Student: The target is the ArnR1-like winged helix-turn-helix domain-containing protein from candidate division MSBL1.
Target sequence: MARSRCEIVSDILETVKNENDCKKTTIIRLANLDWDMASKYLNDLDKDGFLESFEDESKGNEVFELSKKGKLLLKSLKKIRKICTIL
Starting nanobody, the first reference, numbered straight along the chain: QVQLVEYGGGSVQAGGYLRLSCVASGSISKLDLMGWYRQAPGKERELVASILDDGYTTYADSVKGRFTISRDNAKNTVYLQMNSLKPEDTAVYYCAALSEGYGGQDYWGQGTQVTVSS

Backbone model:
């Protein structure tokens, strides 16, 4: 049983929320994705305004943070996931 | 700038084995992720296997148990051991690497042909 798209998005957003200096490789490892999935989901989430990417000042790594829109989406997804677990 | 060169492609009979290597050269700071993609004629390119600098690996379902990825960080080299080869493994195999420095950059090799005959 593969995760749904919403479950994957929730796992990515949760990872980005919880990890300092969250890199693509962090998301691959902690959201349990492969390279292609991580690339496609991060691109979609950035285009839709749920993530922001920056170059960190210490090492120049590309890092991700939740936008305001992304924080709201994560809250909504967690409520939905909780409801689906009860049902 | 980073250049990736693949070695070890060729022709083999079904059930055989091949070992690919990919050497990264140039102005290399750190390759956080290395891997192998493949593309058969008329198909989209697909991820075969990837490996992080700490040894964490992923594999496509179609190759699990048959292919093993490994890397030598000191040599900036990634390997793909391909066992129990099948005709459907026939493709051009591309080495790829990700450096997350300087806003993140992907690098690609020129590709090496792997042909598996029945």
């Amino acid at each position: 049983m593969a995760r749904s798209r919403c479950e994957i998005v929730s796992d990515i957003l949760e990872t980005v929320k919880n990890e300092n200096d969250c890199k693509k490789t962090t998301i691959i490892r902690l959201a349990n994705l492969d390279w292609d999935m991580a690339s496609k989901y991060l691109n979609d989430l950035d285009k839709d305004g749920f993530l922001e990417s920056f170059e960190d000042e210490s090492k120049g790594n590309e890092v991700f943070e939740l936008s305001k829109k992304g924080k709201l989406l994560l809250k909504s997804l967690k409520k939905i996931r909780k409801i689906c677990t009860i049902l | 700038q980073v250049q990736l060169v693949e070695y070890g492609g060729g022709s083999v009979q079904a059930g055989g084995y091949l070992r690919l290597s990919c050497v990264a050269s140039g102005s290399i700071s750190k390759l956080d992720l290395m891997g192998w993609y493949r593309q058969a004629p008329g198909k989209e390119r697909e991820l075969v296997a990837s490996i992080l600098d700490d040894g964490y690996t992923t594999y496509a379902d179609s190759v699990k148990g048959r292919f093993t990825i490994s890397r030598d960080n000191a040599k900036n080299t990634v390997y793909l051991q391909m066992n129990s080869l099948k005709p459907e493994d026939t493709a051009v195999y591309y080495c790829a690497a990700l450096s997350e420095g300087y806003g993140g950059q992907d690098y690609w090799g020129q590709g090496t042909q792997v042909t598996v005959s029945s």

Tutor: Every structure and every binding effect we discuss here is computed, not measured, so whether any of these designs really binds is unknown.

Student: Trial 1 makes two mutations in CDR2, L52Q and Y56F. In the reference, the binder's Leu52 packs against the target's Thr25, and its Tyr56 lies against the target's Arg29. What happens when both change?

Tutor: The pair is predicted to be damaging, and the reference stays as it is. The model no longer settles on a placement for the binder, so there are no new contacts to read. L52Q puts a polar side chain where a greasy one was packing, which may be part of the cause, while Y56F keeps the ring and loses only the hydroxyl. Because the two are made together, neither can be blamed alone.

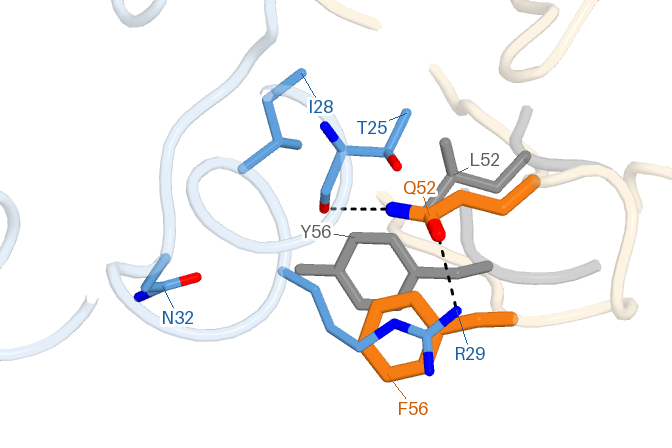
L52Q and Y56F in the binder's CDR2, near target residues Thr25, Ile28, Arg29 and Asn32; the old side chains are gray, the new ones orange and the target's residues blue. Here and below, any dashes link polar atoms that lie close in one sampled model; only those that persist from model to model count as bonds in the text.

Student: Trial 2 is Y102F, in CDR3. Tyr102 forms a hydrogen bond with the target's Gly60, backbone to backbone. Does removing the hydroxyl matter?

Tutor: Y102F is predicted to diminish binding, so the reference is unchanged. Again the model finds no dependable placement. The contacts don't explain this: the bond to Gly60 runs through the backbone, which Phe also has.

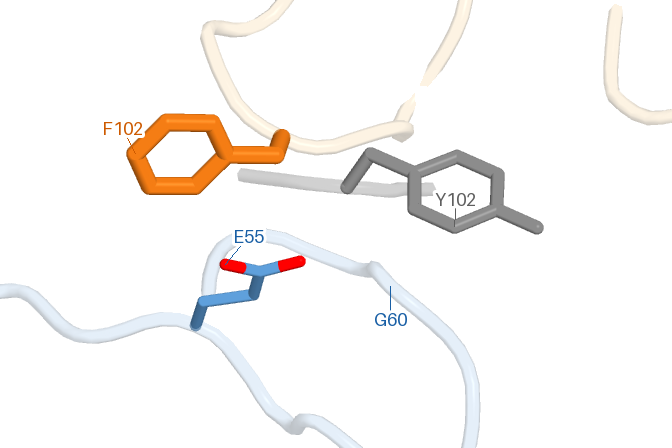
Y102F in the binder's CDR3, with target residues Glu55 and Gly60.

Student: Trial 3 returns to that spot with G101Q and Y102Q together. Gly101 only comes near the target's Lys59, Gly60 and Asn61, and Tyr102 has its backbone bond to Gly60. How do two Gln residues do?

Tutor: Together they are predicted to be advantageous, and the design carrying Gln101 and Gln102 becomes the reference. Yet the contacts look the same as before: Gln101 is still just close to those three target residues, and Gln102 keeps the backbone bond to Gly60. The interface gives no clear reason for the gain, and it can't be assigned to one mutation or the other.

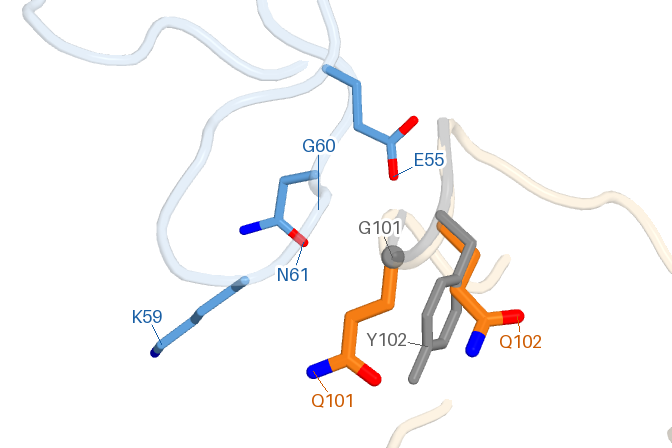
G101Q and Y102Q in the binder's CDR3, beside target residues Glu55, Lys59, Gly60 and Asn61.

Student: Trial 4 pairs L33T in CDR1 with L52V in CDR2. Leu33 packs on the target's Trp35, and Leu52 on the target's Thr25. Can both side chains be trimmed?

Tutor: This pair is predicted to be severely damaging, and the reference stays. The predicted placement is lost. Both mutations shorten a greasy side chain, and Thr also brings a polar group towards Trp35, so a weaker greasy contact is a plausible reason. How much each contributes is unknown.

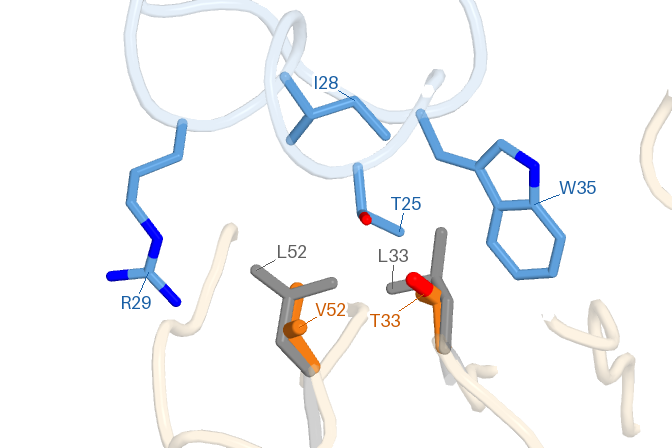
L33T and L52V laid onto the earlier design's pose, with target residues Thr25, Ile28, Arg29 and Trp35.

Student: Trial 5 is E100S, in CDR3. Glu100 is busy: it has a salt bridge with the target's Lys23, packs on Lys23 and Thr25, and hydrogen-bonds to Thr25 and to the backbone of Lys24 and Thr25. Its own backbone also pairs with that of the target's Glu62. What does a small, neutral Ser do?

Tutor: Surprisingly little: E100S is predicted to be neutral, and the reference is kept. Ser100 retains the backbone bond to Glu62 and packs on the target's Asn61. Elsewhere, the binder's Asp32 forms a salt bridge with Lys23 and Leu52 packs on the target's Arg29, though Gly103 loses its backbone bond to Gly60. Asp32 may be making up for the missing charge.

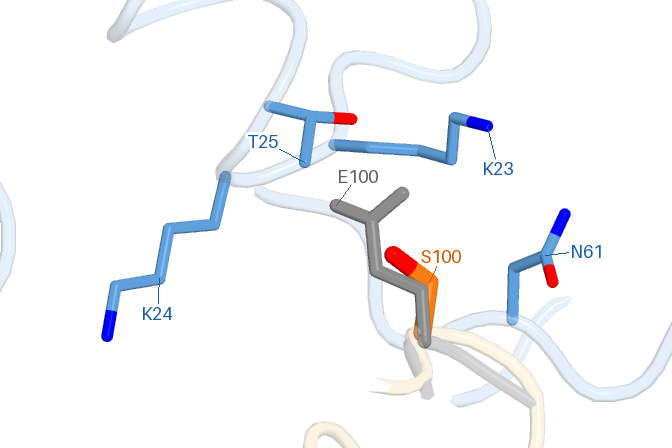
E100S in the binder's CDR3, near target residues Lys23, Lys24, Thr25 and Asn61.

Student: Trial 6 tries E100K at the same position, starting again from Glu100 with all those contacts. What does reversing the charge do?

Tutor: E100K is predicted to diminish binding greatly, so Glu100 remains in the reference. No reliable placement survives. The likely reason is charge: Lys100 would bring a positive group to a patch that already holds the target's Lys23 and Lys24. Neutral Ser avoids that repulsion.

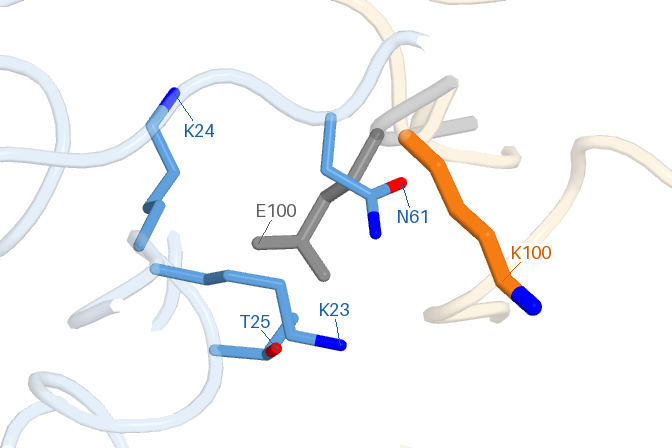
E100K in the binder's CDR3, facing target residues Lys23, Lys24, Thr25 and Asn61.

Student: Trial 7 is L98Y, also in CDR3. Leu98 packs on the target's Trp35. How does Tyr compare there?

Tutor: L98Y is predicted to boost binding by a large margin, and Tyr98 joins the reference. It packs on both Lys24 and Trp35 of the target and adds a hydrogen bond to Glu62. Glu100 gives up its hydrogen bonds to Thr25 and to the backbone of Lys24 and Thr25, but now packs on Asn61. Tyr probably suits this site because it offers both an aromatic ring for Trp35 and a polar hydroxyl.

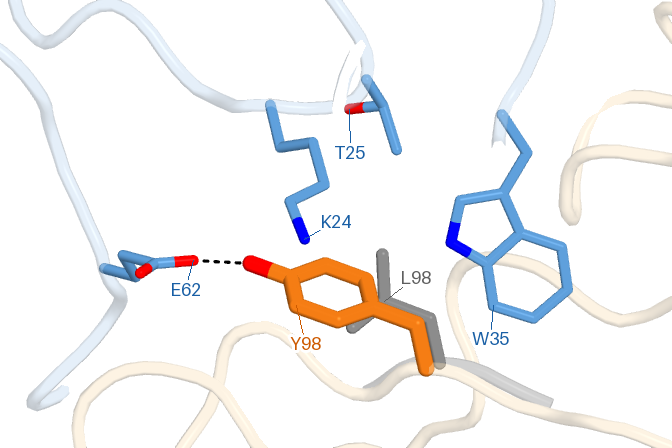
L98Y in the binder's CDR3, with target residues Lys24, Thr25, Trp35 and Glu62.

Student: Trial 8 combines A96G and G103R in CDR3. Ala96 packs on the target's Trp35, while Gly103 pairs with the target's Gly60, backbone to backbone. Does the bigger, charged Arg find something useful?

Tutor: It does find partners, but the pair is predicted to be severely damaging, and the reference stands. Arg103 packs on the target's Glu55 and its side chain hydrogen-bonds to the backbone of Ser53. The binder's Glu100 also gains a bond to Thr25, and its Trp108 packs on Trp35. Against that, Gly96 hardly meets Trp35 and the backbone bond to Gly60 is gone. Those losses may outweigh the gains, but the trial can't separate the two mutations.

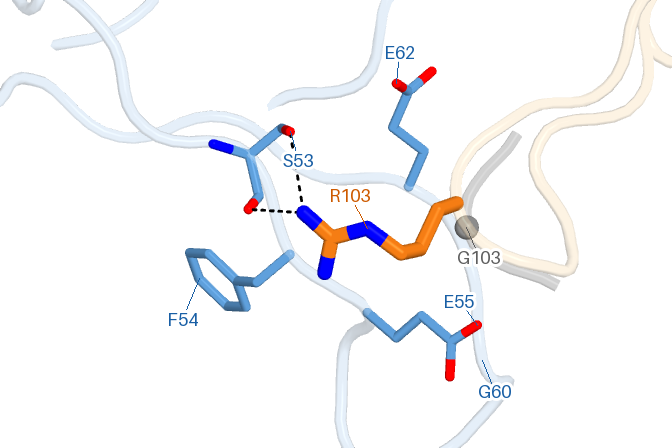
G103R in the binder's CDR3, near target residues Ser53, Phe54, Glu55, Gly60 and Glu62.

Student: Trial 9 is D106E, near the end of CDR3. Asp106 sits close to the target's Lys24 and Trp35 without firm contact. Does a longer acid change that?

Tutor: The contact changes, but the predicted binding hardly does: D106E is tolerated, and the reference keeps Asp106. Glu106 now packs on Trp35, and Glu100 gains a hydrogen bond to Thr25. The charge is the same and the side chain only slightly longer, which fits a small effect.

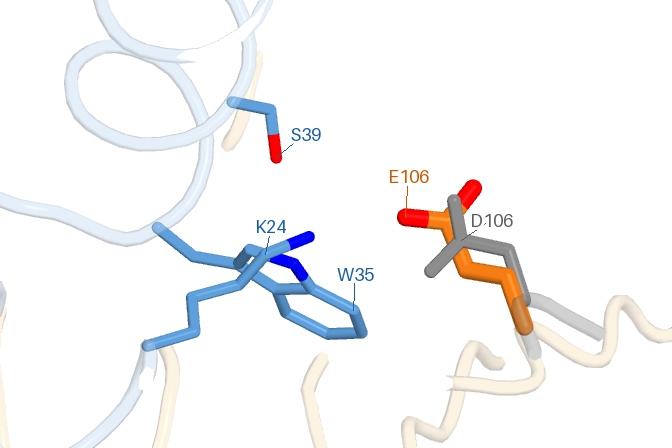
D106E in the binder's CDR3, with target residues Lys24, Trp35 and Ser39.

Student: Trial 10 is Q102N. Gln102 holds the backbone bond to the target's Gly60. Does a shorter amide serve as well?

Tutor: About as well, since Q102N is predicted to be neutral; Gln102 stays in the reference. Asn102 makes the same backbone bond to Gly60. Both side chains are polar and uncharged, and neither makes a firm contact of its own, so a similar result is reasonable.

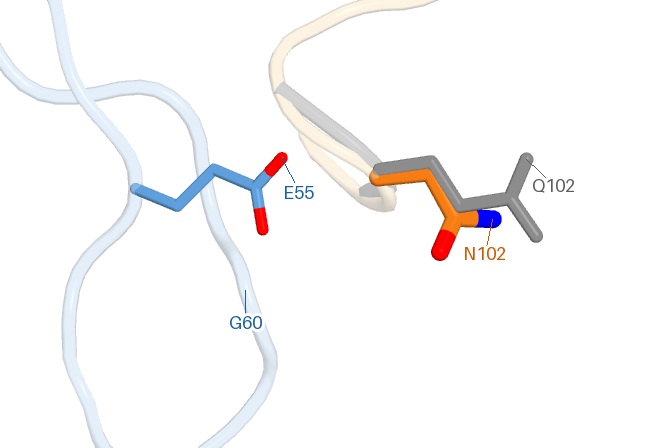
Q102N in the binder's CDR3, beside target residues Glu55 and Gly60.

Student: Trial 11 goes to CDR2 with D54E. Asp54 forms a salt bridge with the target's Arg29. Can Glu take over?

Tutor: Yes, D54E is predicted to be tolerated, with no real change in binding, so the reference keeps Asp54. Glu54 has the same salt bridge with Arg29. Nearby, the binder's Tyr56 packs on the target's Ile28, while Tyr37 no longer packs on Asp36. The retained negative charge is probably what counts.

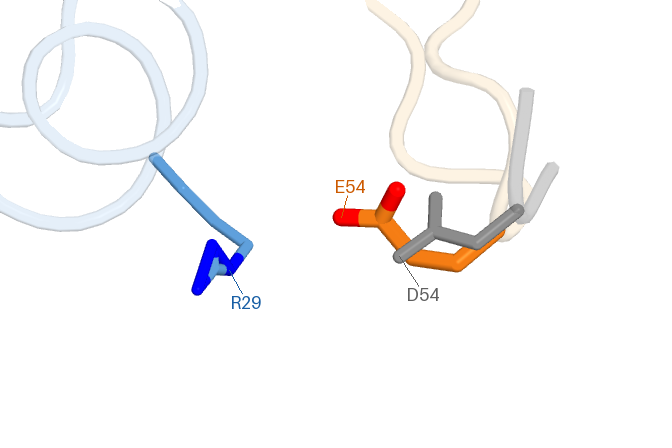
D54E in the binder's CDR2, facing target residue Arg29.

Student: Trial 12 joins A97G and Y98D in CDR3. Ala97 only skims the target's Trp35, but Tyr98 packs on Lys24 and Trp35 and hydrogen-bonds to Glu62. What does an acid at 98 do?

Tutor: The pair is predicted to diminish binding severely, and the reference is unchanged. The model can't place the binder with any confidence. Asp98 has no ring to pack on Trp35 and brings a negative charge towards Glu62, a likely cause, although A97G may contribute.

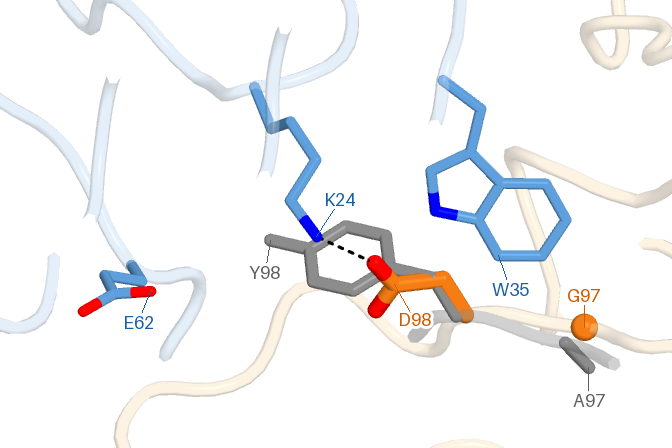
A97G and Y98D in the binder's CDR3, with target residues Lys24, Trp35 and Glu62.

Student: Trial 13 is L33I, in CDR1. In the current reference, Leu33 packs on the target's Ile28 and Trp35. Does it matter which greasy residue sits here?

Tutor: It seems to: L33I is predicted to be advantageous, and Ile33 enters the reference. Ile33 packs on Thr25 and Trp35. In addition, the binder's Tyr37 hydrogen-bonds to the target's Asp36, and Tyr56 packs on Ile28. Ile is as greasy as Leu but differently shaped, so a better fit is possible, though the contacts don't settle it.

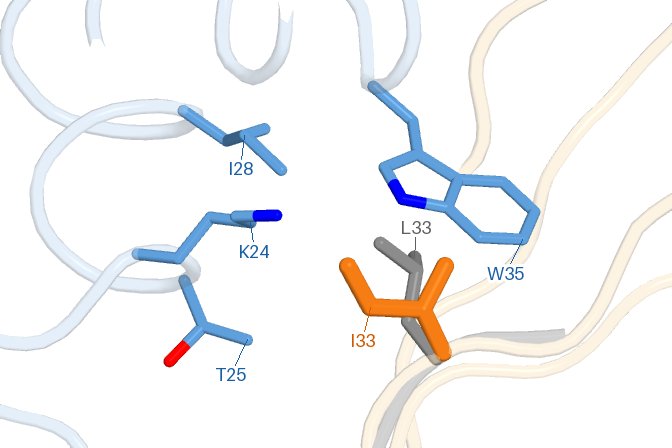
L33I in the binder's CDR1, near target residues Lys24, Thr25, Ile28 and Trp35.

Student: Trial 14 goes back to CDR3 with E100Q. Glu100 now packs on the target's Lys23 and Asn61, has a salt bridge with Lys23 and a hydrogen bond to Asn61, and pairs with Glu62 through the backbone. What if only the charge goes?

Tutor: E100Q is predicted to be neutral, and the reference keeps Glu100. Gln100 still packs on Lys23 and Asn61 and keeps the backbone bond to Glu62, but the salt bridge and the bond to Asn61 disappear. Gln is close to Glu in size, which may preserve enough of the contact.

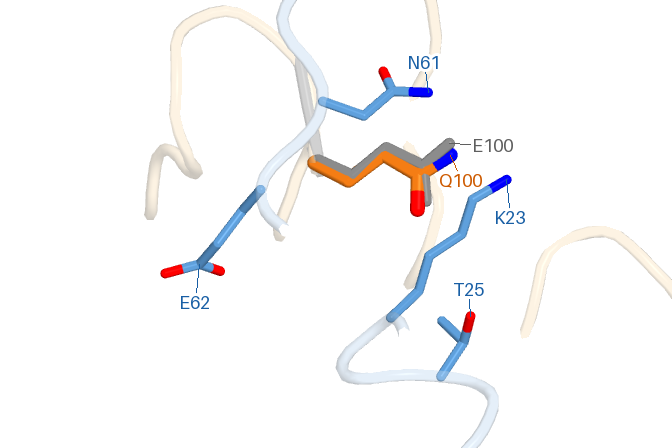
E100Q in the binder's CDR3, with target residues Lys23, Thr25, Asn61 and Glu62.

Student: Trial 15 tests Y98I on its own. Tyr98 has its packing on the target's Lys24 and Trp35 and its bond to Glu62. Is a greasy side chain enough?

Tutor: Not by these predictions: Y98I is severely damaging, and Tyr98 stays. The model loses its confident placement. Ile has neither the aromatic ring nor the hydroxyl, and losing both is the likely reason. Here position 98 is changed alone, so the effect belongs to it.

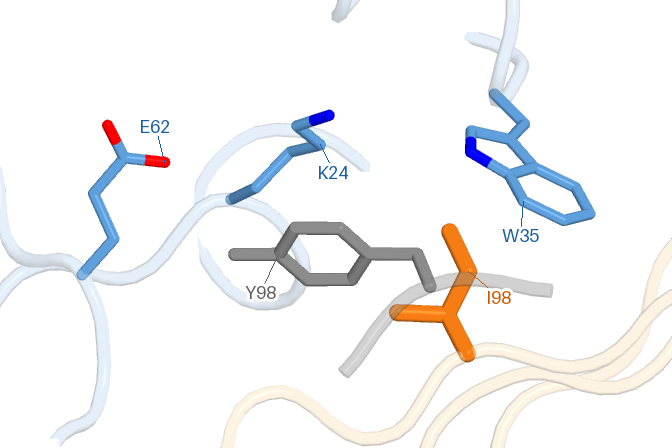
Y98I in the binder's CDR3, near target residues Lys24, Trp35 and Glu62.

Student: Trial 16 is Y56P, in CDR2. Tyr56 packs on the target's Ile28 and Arg29. Can it be replaced by Pro?

Tutor: Y56P is predicted to be tolerated, with binding about the same, and the reference keeps Tyr56. Pro56 has no lasting contact with the target, and Leu52 stops packing on Thr25. The Tyr56 contact therefore seems to add little in this design.

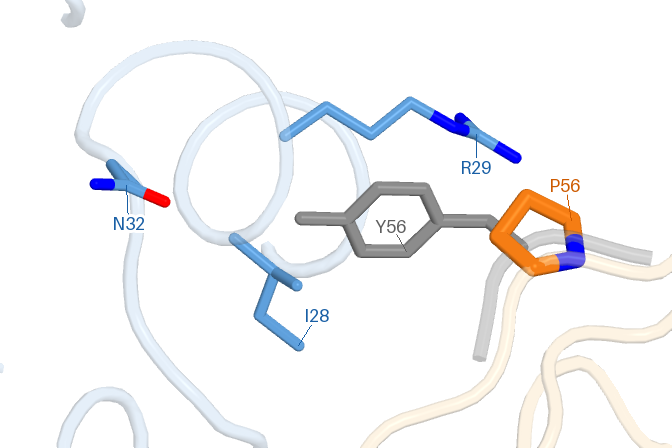
Y56P in the binder's CDR2, with target residues Ile28, Arg29 and Asn32.

Student: Which design is the best overall, then?

Tutor: The reference from trial 13, which has L33I, L98Y, G101Q and Y102Q relative to the start. It is predicted to bind far better than the starting design, and its modelled interface is confident.
Final sequence: QVQLVEYGGGSVQAGGYLRLSCVASGSISKLDIMGWYRQAPGKERELVASILDDGYTTYADSVKGRFTISRDNAKNTVYLQMNSLKPEDTAVYYCAAYSEQQGGQDYWGQGTQVTVSS

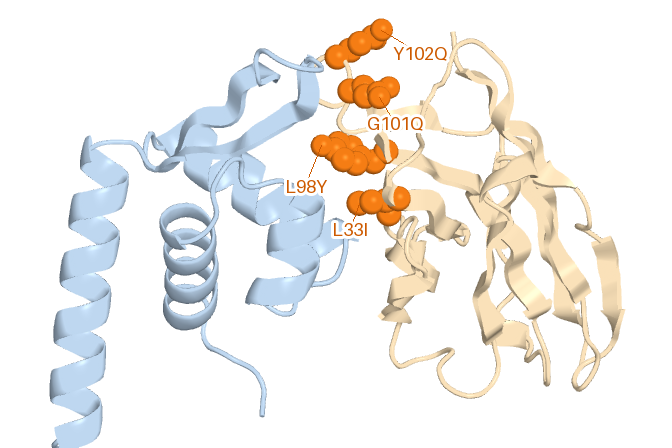
The whole final complex, with the target in pale blue, the binder in pale orange and the side chains that differ from the start as orange spheres.

Student: What does this target want from a binder?

Tutor: Above all, the predictions favor good cover for the target's Trp35. Position 98 is the clearest case: Tyr is preferred to Leu, and Ile does badly. Position 33 wants a greasy side chain, Ile over Leu. L33T and L52V fail as a pair, as do L52Q and Y56F, so keeping Leu52 is prudent but not proven necessary. Ala96 also packs on Trp35, though its loss was tested only alongside G103R.

Student: And the charged and polar parts?

Tutor: At 54, an acid suits the target's Arg29, and Asp and Glu serve equally. At 100, Glu, Gln and Ser all pass, but Lys should be avoided beside Lys23 and Lys24. Along the target's Gly60, Gln or Asn works at 102, while Phe did poorly in the starting design; Gln101 is favored only in company with Gln102. Gly103 is best left alone, since its backbone pairs with Gly60 and Arg failed there, albeit together with A96G. Positions 56 and 106 look more forgiving, at least for the changes tried alone. Tyr37, Leu47, Ser50 and Thr58 also touch the target in the final model, but no trial changes them, so their importance remains open.